# Interface replacements in an antibody Fv designed against a streptococcal DUF4325 protein

The target was a DUF4325 domain-containing protein from Streptococcus, or possibly one domain of it: MTILFVKDIIGDTLAVTADKGERVFKILKTNIENNEQTTLDFEGITDLISAFSNTALGQLYDVADADTLNRLIKVNPDTLHPSDRRTIDRSIKNSKNKREKDREFRKRLAEKMDSELNI

The starting binder was an antibody Fv: VH: EVQLVQSGAEVKKPGSSVKVSCKASGYTDTDRLAHWVRQAPGQGLEWIGEILPDLNWEKYNQKFKDRATLTVDKSTSTAYMELSSLRSEDTAVYYCARADVDDTEVIEEVWGQGTLVTVSS VL: DIQMTQSPSSVSASVGDRVTITCKASQSVKNRLAWYQQKPGKSPKLLIYKTSTRQSGVPSRFSDSGSGTDFTLTISSLQPEDFATYFCQQDYYLTSTFGGGTKVEIK

Heavy- and light-chain residues carry the prefixes H: and L:, and target residues carry none. Numbering is sequential along each chain. All structures and all gains or losses in binding were computed, and none was checked by experiment.

The site was largely helical. It presented a basic face formed by Arg85, Arg86, Arg90, Lys93 and Lys96, with the acidic Asp89 among them, beside a nonpolar patch that included Val75, Pro77 and Leu80. In the starting model, the heavy chain covered these surfaces, while the light chain lay around His81, Pro82 and Ser83. Each step made one replacement in the baseline, the best design up to that point, and was judged against it.

## The heavy-chain loops around Arg90 and Ile92

In step 1, H:E105S was predicted to destabilize the complex. H:Glu105, in CDR-H3, had only grazed Ser50 and Arg90, and the serine variant could not be placed reliably on the target. The glutamate may have contributed a general attraction to the basic face, although its sparse contacts did not establish this. It was retained.

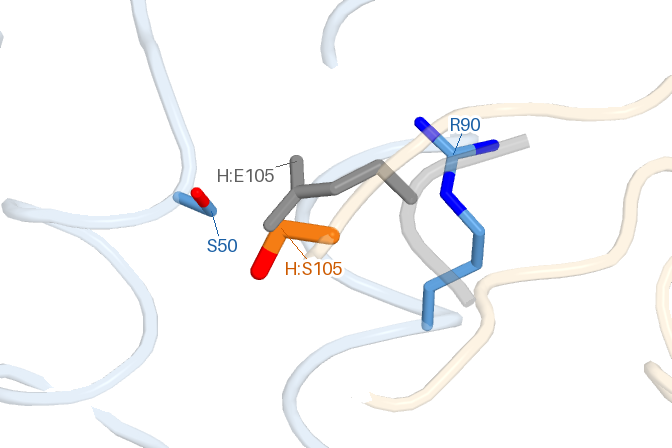
H:E105S is shown near Ser50 and Arg90, with the old side chain gray, the new one orange and target residues blue. Throughout, dashed lines are the polar contacts of just the one model drawn; a bond that most other predictions lack is treated as absent in the text.

In step 2, H:D54V was predicted to be tolerated, with little change in binding. H:Asp54, in CDR-H2, had rested against Ile92 and formed a salt bridge with Lys96. Valine kept the packing but gave up the ion pair, suggesting that nonpolar contact was sufficient in this arrangement. The baseline was unchanged.

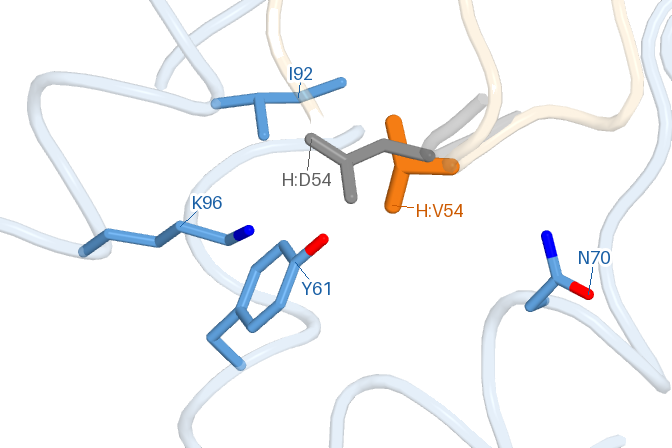
H:D54V is shown with Tyr61, Asn70, Ile92 and Lys96 of the target.

Step 3, H:N56H, was predicted to be neutral. H:Asn56, also in CDR-H2, had made marginal contact with Asn70 and Lys74. The larger histidine packed against Asn70, while elsewhere the salt bridge between H:Asp103 and Lys101 was lost. These changes may have offset each other, and the replacement was not kept.

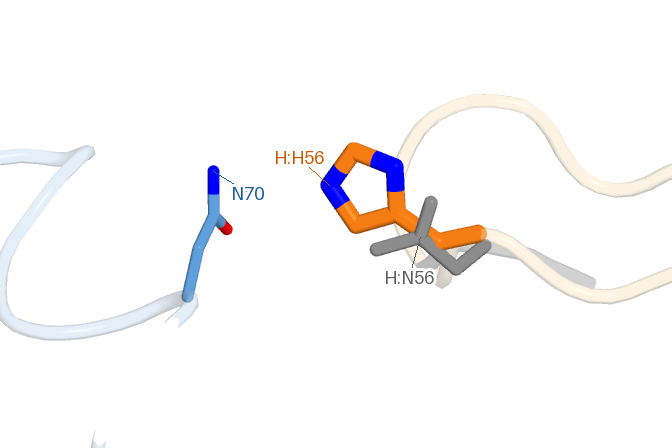
H:N56H is shown beside Asn70, with the old binder superimposed on the new pose.

## The light chain at Ser83 and Asp84

The charge reversal L:R32E, in step 4, was predicted to be highly damaging. L:Arg32, in CDR-L1, had formed hydrogen bonds with Ser83 and the backbone of Thr46, as well as a salt bridge with Asp84. No dependable pose emerged for the variant. Glutamate cannot donate hydrogen bonds as arginine does and would be expected to repel Asp84, which plausibly accounted for the loss. Arginine stayed.

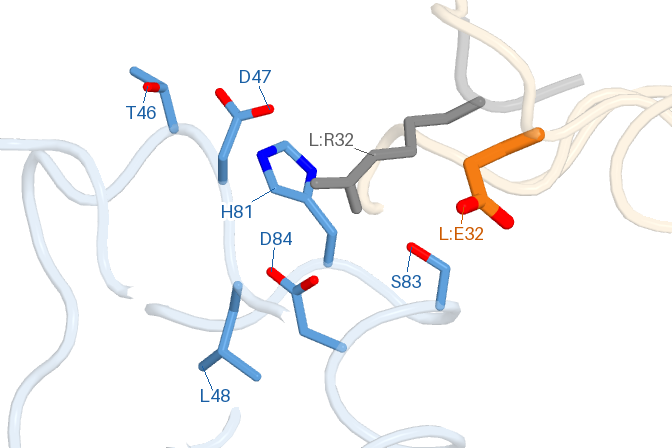
L:R32E is shown with Thr46, Asp47, Leu48, His81, Ser83 and Asp84.

## CDR-H2 along Arg85 and Asp89

In step 5, H:L55T was predicted to stabilize the complex, and it entered the baseline. H:Leu55 had packed against Val75 and Ile92. The smaller, hydroxyl-bearing threonine lay against Asp89 instead, hydrogen bonding to it through both side chain and backbone.

The binder also shifted on the target. H:Glu50 gained a salt bridge with Arg86, H:Leu52 came against Arg85, and H:Asp31 traded its salt bridge with Lys96 for contact with Lys93. H:Arg32 lost its ion pair with Asp89 and its packing against Lys93. A hydroxyl is a good partner for a carboxylate, but the benefit may have come from this wider rearrangement as much as from the local bonds.

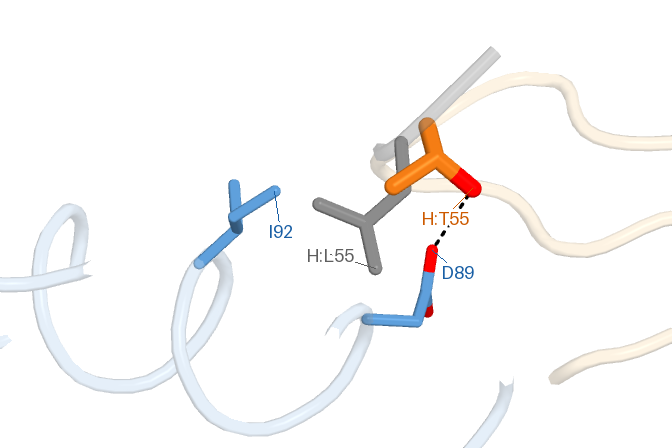
H:L55T is shown with Asp89 and Ile92, with the old binder overlaid on the new pose.

Step 6 introduced H:D54L, which was predicted to destabilize the complex strongly. In the shifted pose, H:Asp54 had packed against Lys93 and made a backbone hydrogen bond to Asp89, despite the proximity of the two negative charges. The leucine variant had no well-defined pose and was discarded. Because valine had been tolerated before the shift, the result suggested that the position had become more demanding, although the different shape of leucine could also have mattered.

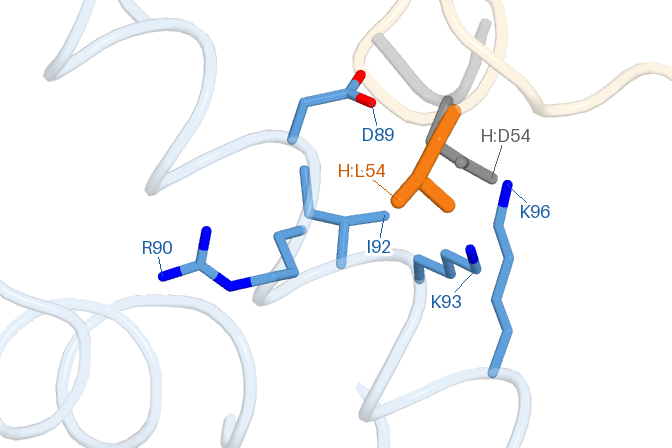
H:D54L is shown on the earlier design's pose, among Asp89, Arg90, Ile92, Lys93 and Lys96.

H:E58W, in step 7, was predicted to be severely damaging and was not adopted. H:Glu58 had only brushed Arg85. Tryptophan found no lasting partner on the target, and H:Asp31 lost its contact with Lys93. Removing an acid near the basic face or crowding the loop may have contributed, but the contacts did not explain so large an effect.

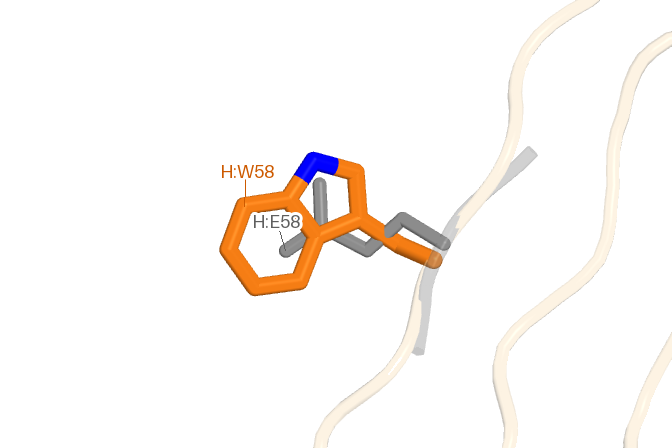
H:E58W is shown with no target residue close enough to be drawn.

## CDR-H3 near Ser50 and Arg90

In step 8, H:T104D was predicted to be advantageous and was carried forward alongside H:L55T. H:Thr104 had made no persistent contact with the target, and aspartate itself only just reached Ser83. The clearer changes were in its neighbors: the backbone of H:Val101 gained a hydrogen bond to Arg90, and H:Asp102 gained packing and a salt bridge with the same arginine. The replacement therefore probably acted indirectly, perhaps by favoring a loop conformation that engaged Arg90.

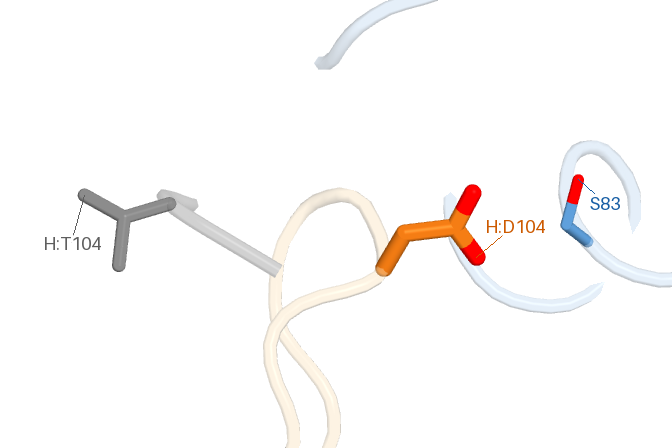
H:T104D is shown near Ser83, with the old binder superimposed on the new pose.

At the adjacent position, H:D103L in step 9 was predicted to destabilize the complex greatly. In this baseline, H:Asp103 had packed against Ile49 and Ser50 and hydrogen bonded to both the backbone and the side chain of Ser50. Leucine maintained no contact with the target. Although similarly branched, it cannot accept hydrogen bonds through its side chain, so these bonds were probably what held this part of the loop in place. Aspartate was kept.

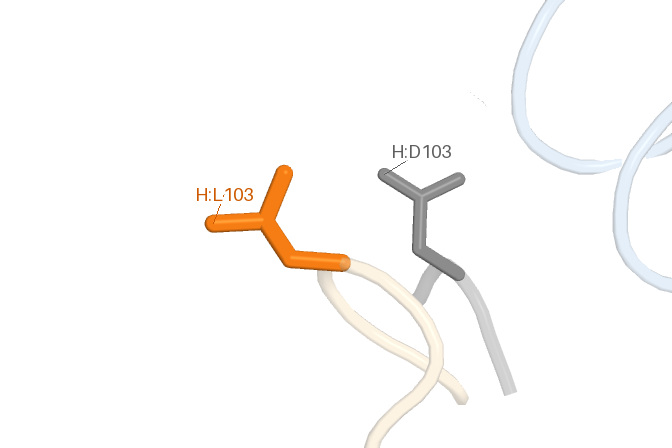
H:D103L is shown with the old binder overlaid on the new pose and no target residue near enough to be drawn.

## CDR-H2 between the nonpolar patch and Lys96

Step 10 repeated H:D54L on the baseline that now contained H:T104D, and it was again predicted to be highly damaging. By this stage, H:Asp54 had added a salt bridge and a backbone hydrogen bond with Lys96 to its contacts with Asp89 and Lys93. Leucine preserved the backbone bond to Asp89 and packed against Ile92 and Lys93, but no longer engaged Lys96. Elsewhere, H:Glu58 gained a backbone hydrogen bond to Arg85, while H:Asp102 lost its salt bridge with Arg90 and H:Asp103 its packing against Ile49.

The new contacts apparently did not compensate for these losses, and the baseline stood. Lys96 was unlikely to be the whole explanation, since leucine had also fared badly in step 6, when that salt bridge was absent.

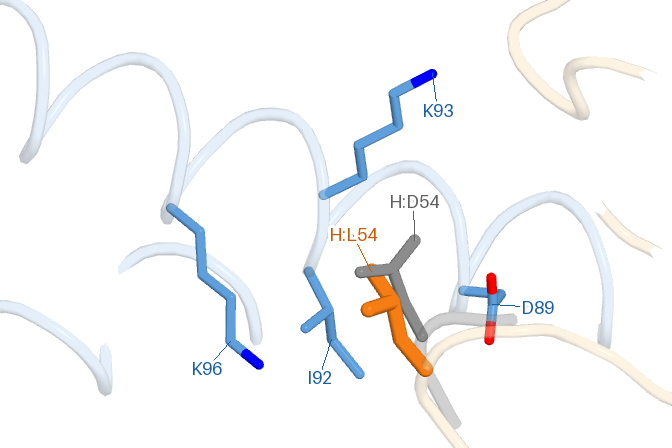
H:D54L is shown with Asp89, Ile92, Lys93 and Lys96.

In step 11, H:W57Y was predicted to destabilize the complex markedly. The indole of H:Trp57 had spread across Val75, Pro77, Leu80, Arg85 and Ile88, whereas the tyrosine variant could not be positioned with confidence. The smaller ring and polar hydroxyl of tyrosine probably covered this broad, mostly nonpolar surface less well. Tryptophan remained.

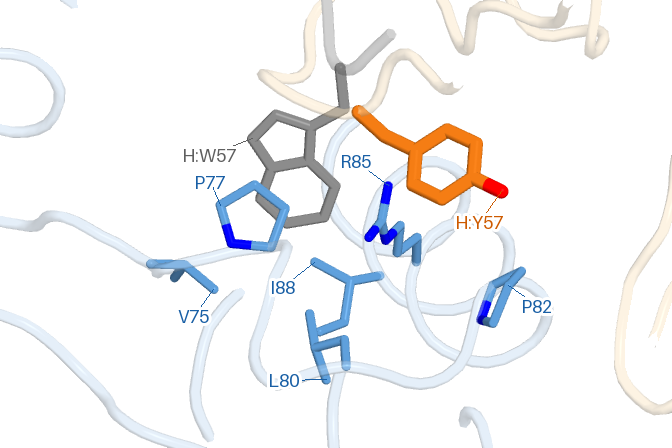
H:W57Y is shown on the earlier design's pose, with Val75, Pro77, Leu80, Pro82, Arg85 and Ile88.

Step 12, H:D54P, was predicted to be severely damaging and was rejected. Aspartate had bonded through its backbone to Asp89 and Lys96 and paired its charge with Lys96; the placement of the proline variant was uncertain. Proline removes both the charge and the backbone amide hydrogen and restricts loop geometry, any of which could have disturbed these contacts.

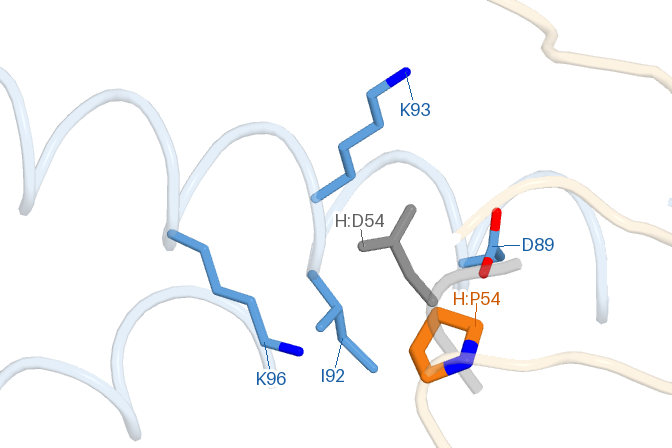
H:D54P is shown among Asp89, Ile92, Lys93 and Lys96.

In step 13, H:T55R was predicted to destabilize the complex substantially. H:Thr55 had packed against and hydrogen bonded to Asp89, and the arginine variant gave no reliable pose. Although arginine could in principle pair with Asp89, it was probably too long for this position, and it added positive charge near an already basic surface. Threonine was retained.

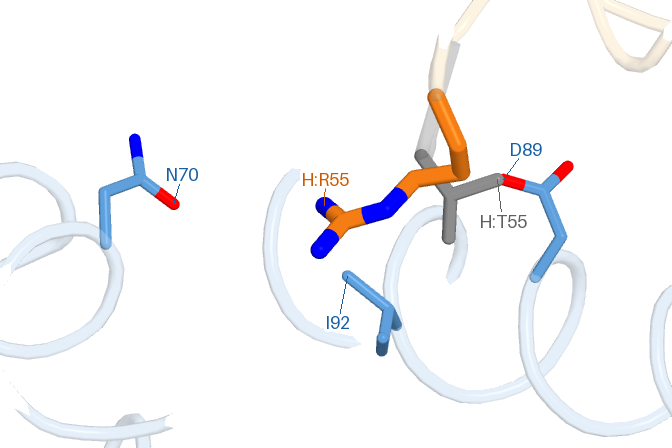
H:T55R is shown with Asn70, Asp89 and Ile92.

## The contacts around Arg86

H:L33Y, in step 14, was predicted to be tolerated without clear benefit. Leucine and tyrosine at this CDR-H1 position both lay against Arg86, suggesting that there was room for a ring but little to gain from one. The baseline kept leucine.

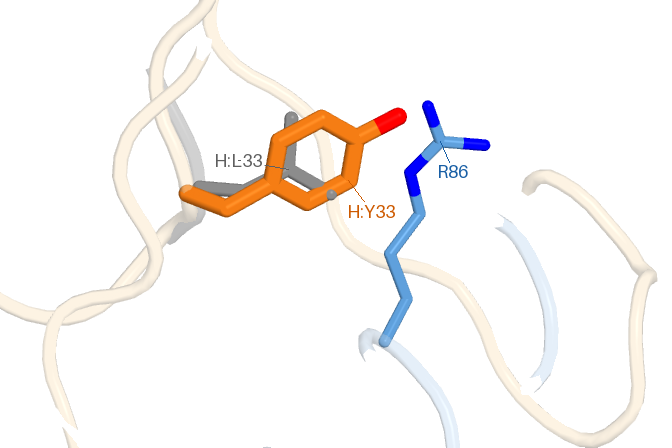
H:L33Y is shown beside Arg86.

In step 15, L:D91Q was predicted to be very damaging and was not carried forward. L:Asp91, in CDR-L3, had formed a salt bridge with Arg86. The longer, neutral glutamine made only glancing contact with His81 and Pro82, so loss of the ion pair was the likeliest cause.

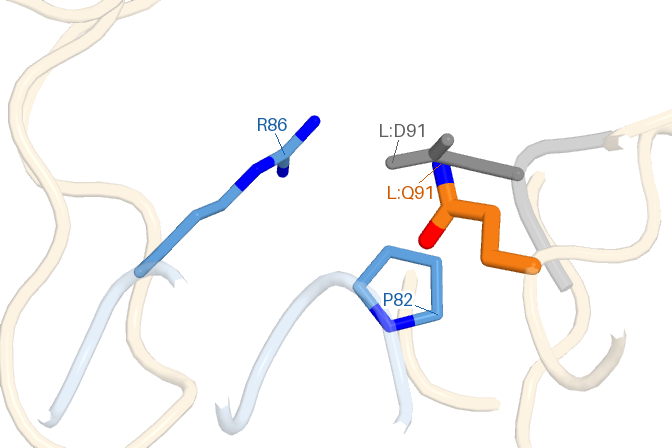
L:D91Q is shown with Pro82 and Arg86.

## The interface as a whole

The best design carried H:L55T and H:T104D: VH: EVQLVQSGAEVKKPGSSVKVSCKASGYTDTDRLAHWVRQAPGQGLEWIGEILPDTNWEKYNQKFKDRATLTVDKSTSTAYMELSSLRSEDTAVYYCARADVDDDEVIEEVWGQGTLVTVSS VL: DIQMTQSPSSVSASVGDRVTITCKASQSVKNRLAWYQQKPGKSPKLLIYKTSTRQSGVPSRFSDSGSGTDFTLTISSLQPEDFATYFCQQDYYLTSTFGGGTKVEIK

It was predicted to form a far more stable complex than the starting Fv, although confidence in the modelled interface was moderate.

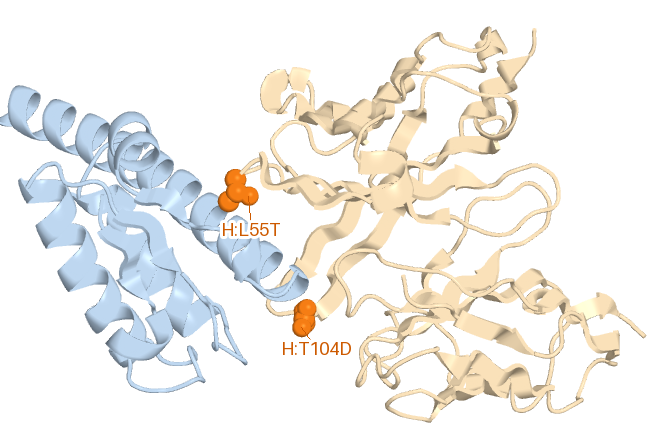
The final complex is shown with the target pale blue, the binder pale orange and the side chains that differ from the start as orange spheres.

Overall, the predictions favored acidic side chains opposite the target's basic residues: H:Glu50 and L:Asp91 at Arg86, H:Asp100 and H:Asp102 at Arg90, and H:Asp54 at Lys96. Of these, only L:Asp91 and H:Asp54 were probed by replacement. They also favored a small hydrogen-bond donor, H:Thr55, against Asp89, a broad aromatic ring, H:Trp57, over the nonpolar patch, and a hydrogen-bond acceptor, H:Asp103, at Ser50. H:Asp104 appeared to help through its neighbors, while H:Leu33 and H:Asn56 each accepted a larger ring without gain.

The predictions disfavored leucine in place of H:Asp103, leucine or proline in place of H:Asp54 after the pose shifted, arginine for H:Thr55, tyrosine for H:Trp57 and neutral glutamine for L:Asp91. Reversing the charge of L:Arg32 was costly in the starting pose, though this was not retested in the final one, where it lay near the like-charged Arg86. Even the replacements of the lightly engaged H:Glu58 and H:Glu105 were predicted to weaken binding, so sparse contact did not make an acidic residue safe to remove against this basic site.